# Strand pairing and helix packing against an Lrp/AsnC regulator

A binder at this site has two chemical problems to solve at once. It must satisfy the backbone hydrogen bonds along the edge of a β-strand, and it must cover a neighbouring helix where oily and aromatic side chains lie among polar and charged ones. The target is an Lrp/AsnC family transcriptional regulator from Loktanella salsilacus, and the binder is an 84-residue miniprotein. All structures and binding changes described here are computational predictions, not experimental observations.

Target sequence: MTQPSPTNLDHIDVAILRVLQRDASLSQREVADRVGLSQNACWRRMTRLKEAGVIECQTVRLNLKAIGLDLTVFVMVRTRDHSHAWLDHFRKTVLGIENVIDFYRIAGDYDYMLKIAARDMNHFDLIYQRLTKGAALETVTSYIAMEAIADRRDLPA

Starting binder: DMIVINLDDNEPLLREALRFAIRMAKRHRETFIFKVRFPDGVELTVVISVDSKGNVTVTYEGPEDDPRILEVLKELKEVIEELQ

Backbone model:
Amino acid sequence: MTQPSPTNLDHIDVAILRVLQRDASLSQREVADRVGLSQNACWRRMTRLKEAGVIECQTVRLNLKAIGLDLTVFVMVRTRDHSHAWLDHFRKTVLGIENVIDFYRIAGDYDYMLKIAARDMNHFDLIYQRLTKGAALETVTSYIAMEAIADRRDLPA
Amino acid sequence: DMIVINLDDNEPLLREALRFAIRMAKRHRETFIFKVRFPDGVELTVVISVDSKGNVTVTYEGPEDDPRILEVLKELKEVIEELQ
């Protein structure tokens, strides 16, 4: 089975994805009604989007403040050791820290960017200690997020 | 290692971030940098170090007479004494 590329979405596919990103609890009939399709036509398109991997999964989004994660910190990391084995171990270590909610390898003066959700600075201290436990980090710079102006917005399909 | 915070007036995270920076320097006996940026682009860079006896030493770089910097340095002094 050949997966379509992301650039093969037509305008009807995009309309379905916009509706689902706003409220995935809608029934198939409700989605079909909003995009102007028959229920069967909508179902076929949604099925194709899921099978192609365009719709990755269905999950819930939690309110960070409501669960007490009031502090977000962006942590920029430069590693000292660049060997494949060390980097694989580092990546596994970071992925074992639940409070790291985004983890990117980036270009530039730093090698990685982490987005960390913590309760407060004391909790961040504990997370920071787990992150820096290994000795091969060269530089760790933490930027406190002063305000979440927009976070985890719908994607433009 | 470094932590950066922006500071409007009386930012409630200021003391907590200062405690974090001082604890990091003391725990690892390493230099830790605390950087504050103000809305007009003025910066204060605080270099927190620990001597061989475990005492905190501080140097800083920023405009000498800025009352906002003087207030941060006052807070820093209080936190250092709190954590001794």
């Amino acid at each position: 089975m050949t997966q379509p590329s992301p650039t093969n979405l037509d305008h009807i596919d995009v309309a379905i994805l916009r509706v689902l990103q706003r409220d995935a609890s809608l029934s198939q009939r409700e989605v079909a009604d909003r995009v102007g399709l028959s229920q069967n036509a909508c179902w076929r398109r949604m099925t194709r989007l899921k099978e192609a991997g365009v719709i990755e999964c269905q999950t819930v989004r939690l309110n960070l403040k409501a669960i007490g994660l009031d502090l977000t910190v962006f942590v920029m990391v430069r590693t000292r050791d660049h060997s494949h084995a060390w980097l694989d171990h580092f990546r596994k270590t970071v992925l074992g820290i639940e409070n790291v909610i985004d983890f990117y390898r980036i270009a530039g003066d730093y090698d990685y960017m982490l987005k960390i959700a913590a309760r407060d600075m004391n909790h961040f201290d504990l997370i920071y200690q787990r992150l820096t436990k290994g000795a091969a980090l060269e530089t760790v710079t933490s930027y406190i997020a002063m305000e979440a102006i927009a976070d985890r917005r719908d994607l433009p399909a | 290692d470094m932590i950066v915070i922006n500071l409007d007036d009386n930012e409630p995270l200021l003391r907590e971030a200062l405690r974090f920076a001082i604890r990091m320097a003391k725990r690892h006996r390493e230099t830790f940098i605390f950087k504050v940026r103000f809305p007009d682009g003025v910066e204060l860079t605080v270099v927190i170090s620990v001597d061989s006896k475990g005492n905190v030493t501080v140097t800083y770089e920023g405009p000498e007479d800025d009352p906002r910097i003087l207030e941060v340095l006052k807070e820093l002094k209080e936190v250092i004494e709190e954590l001794q």

Every change is made in the binder, and residues numbered above 100 always belong to the target. At the start, the binder's first strand pairs with the target's strand from Val140 to Ile144, while its first helix lies against the target's helix from Met121 to Gln129. Each trial is compared with the baseline, the best design up to that point.

## The face of the binder's helix

In trial 1, the E16A/A17V/F20I/R23Q change is predicted to hurt binding severely. No reliable pose emerges, so only the old contacts can be read. The binder's Phe20 lies across Met121, Phe124, Asp125 and Tyr128, Glu16 rests on Met121, Ala17 grazes Met121 and Ile144, and Arg23 hydrogen-bonds to Asn122. Losing the broad aromatic ring is a plausible cause, but the four substitutions cannot be separated.

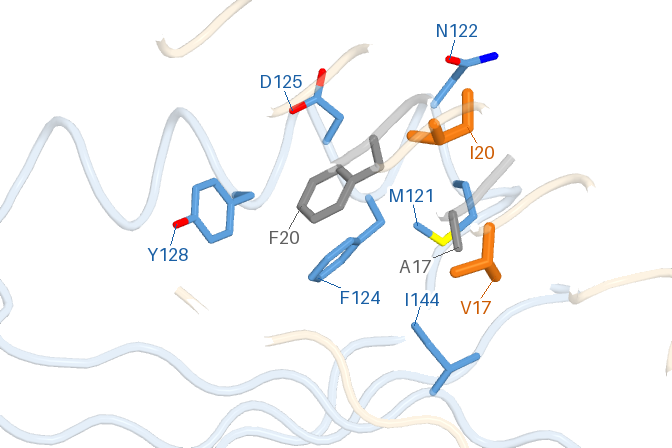
F20I and A17V near the target's Met121, Phe124, Tyr128 and Ile144, with old side chains in gray, new ones in orange and target residues in blue. Throughout, dashed lines are the polar contacts of just the one model drawn; a bond that most other predictions lack is treated as absent in the text.

Carrying M24Q in trial 2, the binder forms a stronger predicted interaction than the baseline does. Met24, on the binder's helix, only packs against Tyr128. Glutamine keeps that contact and adds a hydrogen bond to Asp125. The position probably suits a side chain that can lie along an aromatic ring and still offer a polar tip to a carboxylate. M24Q joins the baseline.

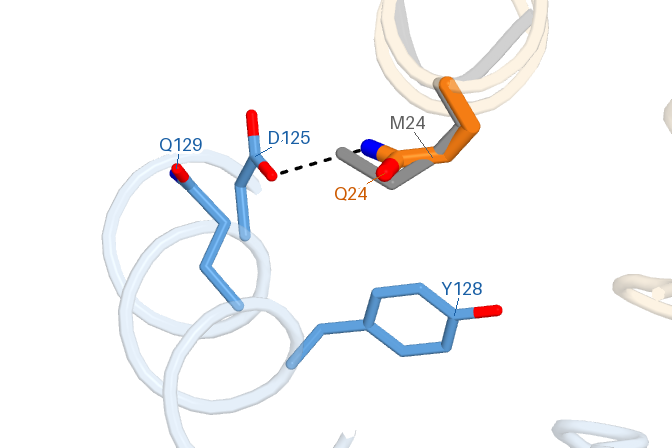
M24Q beside the target's Asp125, Tyr128 and Gln129.

## The strand edge and the adjoining helix

In silico, M2R (trial 3) should lower affinity for the target. Like methionine, arginine at this strand position makes backbone hydrogen bonds with Val140 and Ser142 and packs on Thr141. Elsewhere, the binder's Leu13 gains packing on Met121 while Asn6 loses Met146. The contacts offer no clear explanation, though a charge may be unwelcome against Thr141, where it finds no partner.

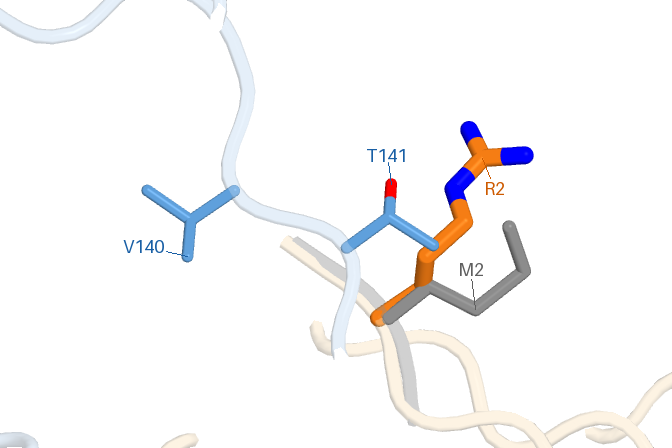
M2R next to the target's Val140 and Thr141.

Trial 4, M2L/I3V/E16L/Q24M, is worth a look, because it sharply impairs predicted binding. The complex can no longer be modelled with confidence. The changes touch the strand, where Met2 packs on Thr141 and Ile3 on Ser142 and Ile144, and the helix, where Glu16 meets Met121. Reverting Gln24 also removes the group that bonds to Asp125. That reversal probably contributes, but the starting design holds its pose with Met24, so it is unlikely to be the whole cause.

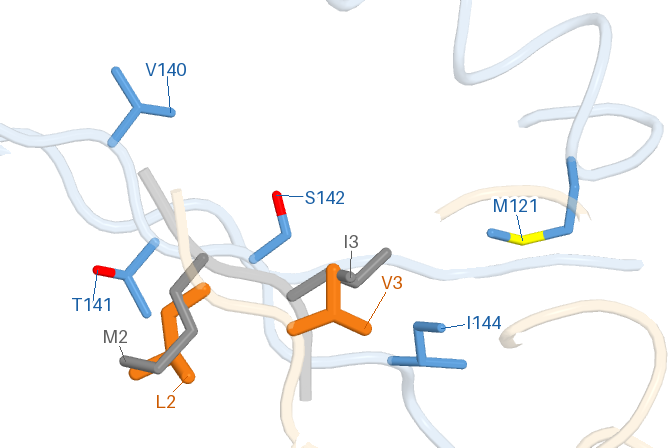
M2L and I3V along the target's strand at Val140, Thr141, Ser142 and Ile144.

The M2R/L7M/D8E change in trial 5 hurts modelled binding. Arg2 again preserves the backbone pairing and the contact with Thr141. Further along the binder's strand, position 7 has no lasting target contact as either leucine or methionine, and Glu8 only brushes Met146. The two additions evidently do not rescue M2R.

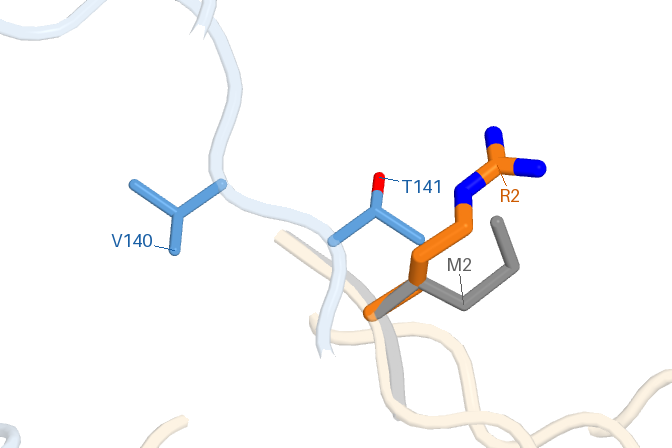
M2R, from the three-residue change, beside the target's Val140 and Thr141.

With D1G/M2L/R27A in trial 6, the computed interaction is far weaker than the baseline's. There is no trustworthy pose to inspect. In the baseline, the binder's terminal Asp1 hydrogen-bonds to Tyr128 and to the backbone of Val140, Met2 lies on Thr141, and Arg27 forms a salt bridge with Asp125 while packing on Gln129. Glycine and alanine cannot reproduce those side-chain interactions, but this trial does not show which loss matters.

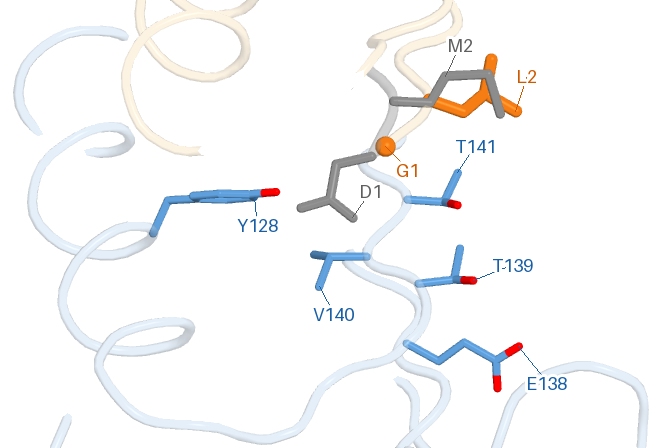
M2L and D1G near the target's Tyr128 and its strand from Glu138 to Thr141.

In silico, M2G/L13I/E16D/R27M (trial 7) should reduce affinity. Gly2 keeps the backbone pairing but has no side chain to lay on Thr141. On the binder's helix, Ile13 packs on Met121 and Ile144, which leucine only grazes, and Asp16 still reaches Met121. Met27 retains Gln129 but gives up the salt bridge to Asp125. The binder's Gln24 gains a hydrogen bond to Gln129, while Ile5 loses Met146 and Arg23 loses Asn122. The losses appear to outweigh the gains, although none can be singled out.

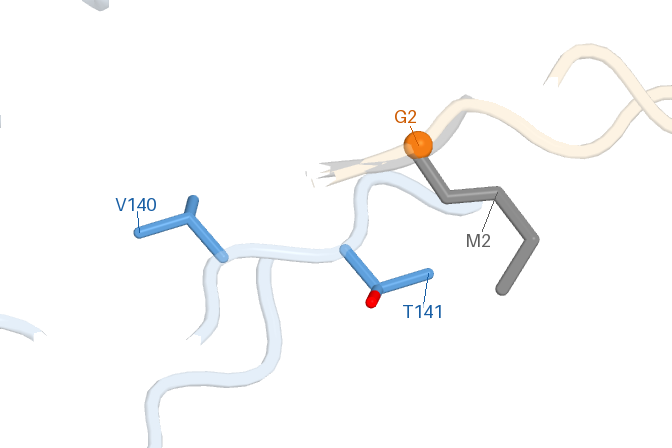
M2G opposite the target's Val140 and Thr141.

A17M, in trial 8, is worth a look, because it impairs predicted binding. Ala17 on the binder's helix makes only glancing contact with Met121 and Ile144, whereas methionine packs on both. More hydrophobic contact would ordinarily be expected to help. One possibility is that there is room here only for a small side chain, which would also fit the presence of A17V in trial 1.

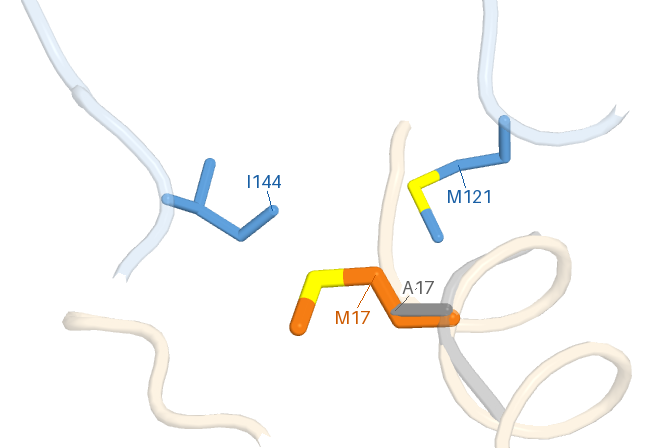
A17M beside the target's Met121 and Ile144.

The D1G change in trial 9 is roughly neutral for predicted binding, and the baseline stays as it is. Glycine gives up the hydrogen bonds to Tyr128 and Val140 and is left just brushing those residues. Bonds made by an exposed chain end may be worth little, since water competes for them. The result also suggests that D1G alone does not account for trial 6.

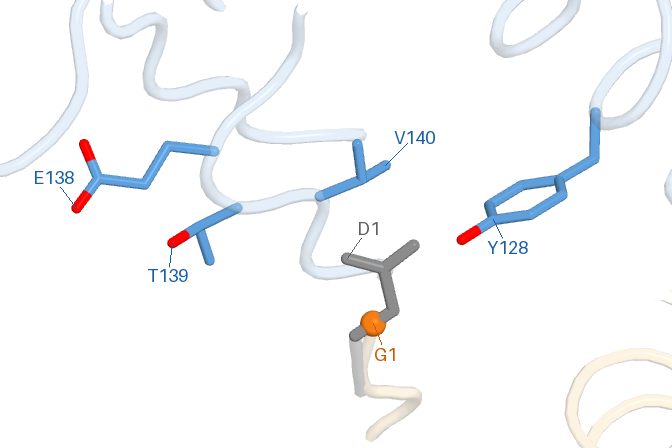
D1G near the target's Tyr128, Glu138, Thr139 and Val140.

Carrying M2K in trial 10, the binder makes a weaker modelled interaction than the baseline. Lysine keeps the backbone bonds to Val140 and Ser142 and the packing on Thr141, so the contacts do not reveal the cost. With arginine giving the same outcome, a reasonable inference is that a long, positive side chain is a poor fit when it sits against Thr141.

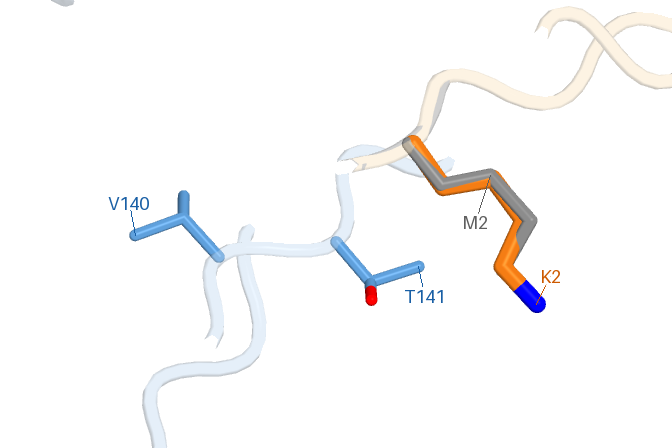
M2K next to the target's Val140 and Thr141.

## The aromatic patch and the strand pairing

In silico, F20H (trial 11) should lower affinity greatly. Histidine touches the same residues as phenylalanine, namely Met121, Phe124, Asp125 and Tyr128, and even adds a hydrogen bond to Asp125. The likely explanation is that this largely hydrophobic patch needs a large nonpolar ring, and the new bond does not repay the cost of burying a smaller, polar one. This is consistent with F20I being part of the change in trial 1.

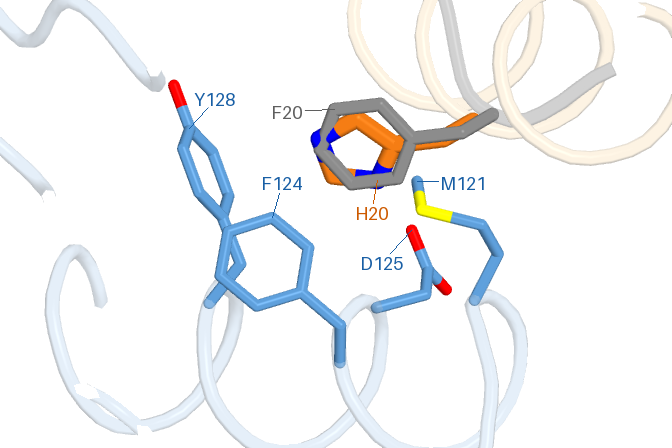
F20H against the target's Met121, Phe124, Asp125 and Tyr128.

Trial 12, I3H/V4S/N6K/V56A, is worth a look, because it improves predicted binding. The pose shifts, and the binder's strand slides two residues along the target's. Ser4 takes over the backbone pairing with Val140 and Ser142 and adds a hydrogen bond to Thr141. Lys6 inherits Val4's pairing with Ser142 and Ile144 and packs on Thr141 and Tyr143, where Asn6 had met Met146. His3 leaves isoleucine's place on Ser142 and Ile144 to hydrogen-bond with Tyr128 and pack on Tyr128, Thr132 and Val140.

The binder's Met2 now pairs with Glu138 and Val140, Ile5 gains Ser142, and Asp1 trades its old contacts for a salt bridge with the target's Arg80. Position 56, on a different binder strand, has no steady target contact before or after. The longer run of backbone pairing may explain the gain, but no single substitution can take the credit. All four enter the baseline.

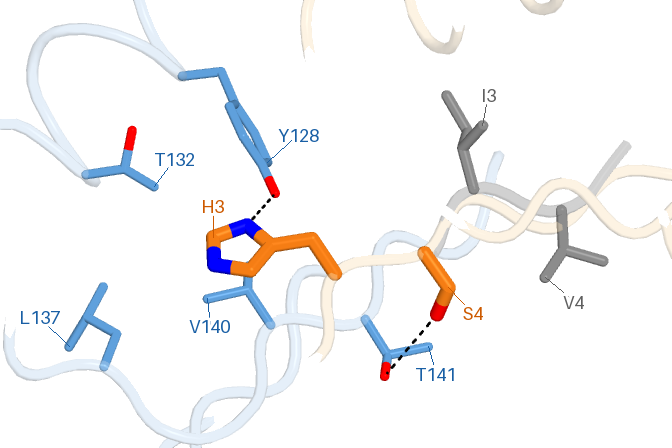
I3H and V4S, with the old binder laid onto the new pose, near the target's Tyr128, Thr132, Leu137, Val140 and Thr141.

## Polar contacts on the helix and strand

The R23Y change in trial 13 is predicted to hurt binding. Arg23 on the binder's helix hydrogen-bonds to Asn122, whereas tyrosine loses that bond and simply rests against Asp125. The binder's Phe32 gains packing on Tyr128, apparently without making up the difference. This polar, acidic spot probably suits a flexible, positive hydrogen-bond donor better than a ring.

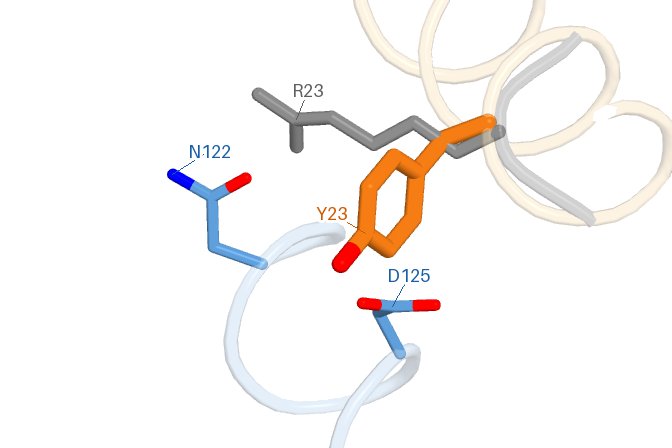
R23Y near the target's Asn122 and Asp125.

Carrying S4T in trial 14, the binder forms a computed interaction that roughly matches the baseline's. The backbone pairing with Val140 and Ser142 persists, the hydrogen bond to Thr141 gives way to packing, and the binder's Phe32 again reaches Tyr128. Either small hydroxyl-bearing residue seems acceptable here. The baseline keeps serine.

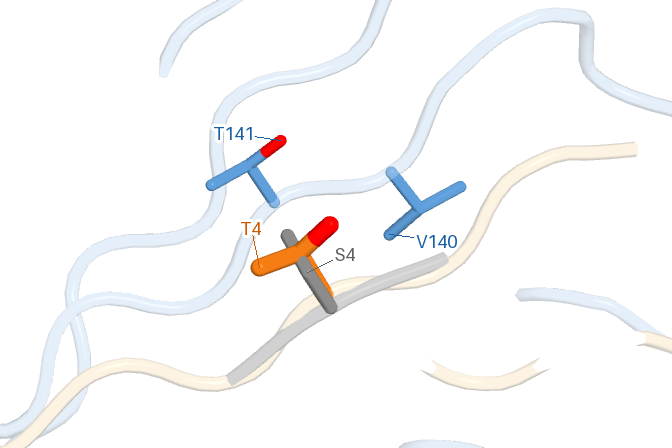
S4T beside the target's Val140 and Thr141.

## The binder's N-terminus and helix

In silico, D1S/M2R/H28L (trial 15) should raise affinity. Ser1 replaces the salt bridge to the target's Arg80 with a hydrogen bond to the backbone of Leu137, and Arg2 keeps the pairing with Glu138 and Val140. Leu28 lightly touches Tyr128 and Thr132, where histidine has no steady contact. Along the binder's helix, Leu13 gains Met146, Arg23 takes over the Asp125 salt bridge from Arg27, and Arg27 hydrogen-bonds to Thr132.

M2R lowers predicted binding in trial 3, but since the strand's shift, position 2 no longer lies against Thr141. The new setting may tolerate arginine, though this trial cannot show that arginine itself helps. All three changes are carried forward.

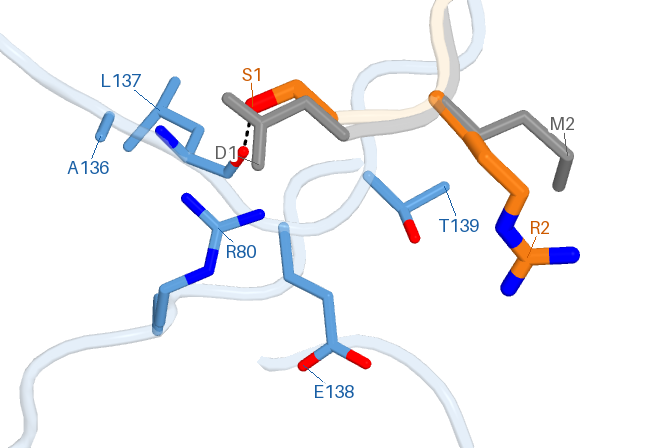
M2R and D1S near the target's Arg80, Leu137, Glu138 and Thr139.

Trial 16, S1Y/E16N/F20R/R23H, is worth a look, because it badly impairs predicted binding. The binder has no dependable pose. The substitutions disturb Ser1's bond to Leu137, Glu16's contact with Met121, and Arg23's interactions with Asn122 and Asp125. They also put a charge in place of Phe20 on the hydrophobic patch. Trial 11 makes F20R a strong suspect, although it is not tested alone.

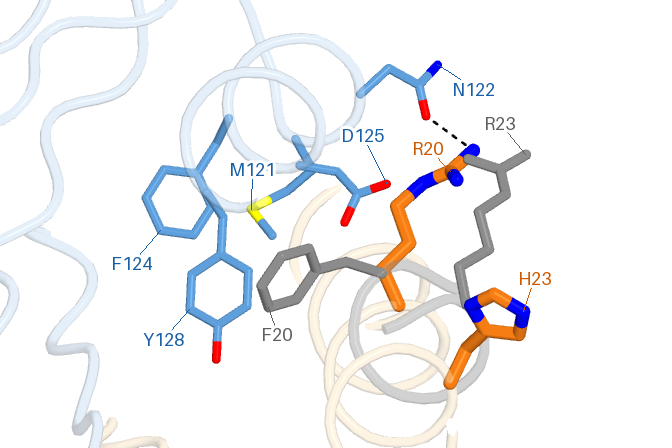
F20R and R23H facing the target's Met121, Asn122, Phe124, Asp125 and Tyr128.

## The interface as a whole

The best design is the one from trial 15, carrying D1S/M2R/I3H/V4S/N6K/M24Q/H28L/V56A. It is predicted to bind far better than the starting design, and its interface is modelled with confidence.

Final binder: SRHSIKLDDNEPLLREALRFAIRQAKRLRETFIFKVRFPDGVELTVVISVDSKGNATVTYEGPEDDPRILEVLKELKEVIEELQ

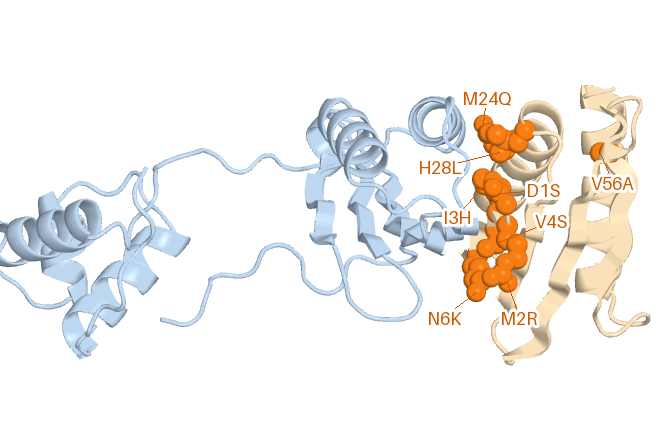
The final complex, with the target in pale blue, the binder in pale orange and side chains that differ from the start as orange spheres.

Along the target's strand, the predictions favor extended backbone pairing, with binder positions 2, 4 and 6 meeting Glu138, Val140, Ser142 and Ile144. Serine or threonine suits position 4, beside Thr141. In the best design, His3 reaches Tyr128, Ile5 and Leu7 cover Ile144, and Lys6 lies over Thr141 and Tyr143, though none of these is tested alone.

Against the target's helix, the predictions favor phenylalanine at binder position 20, covering Met121, Phe124 and Tyr128, and a small residue at 17. Around that core they favor long polar side chains: arginine at 23 for Asn122 and Asp125, and glutamine at 24 for Asp125 and Tyr128.

They argue against a polar residue at 20, bulk at 17, a ring at 23, and arginine or lysine in the strand position that pairs with Val140 and Ser142. An added contact is not enough to recommend a change, and side-chain preferences need rechecking whenever the strand changes register.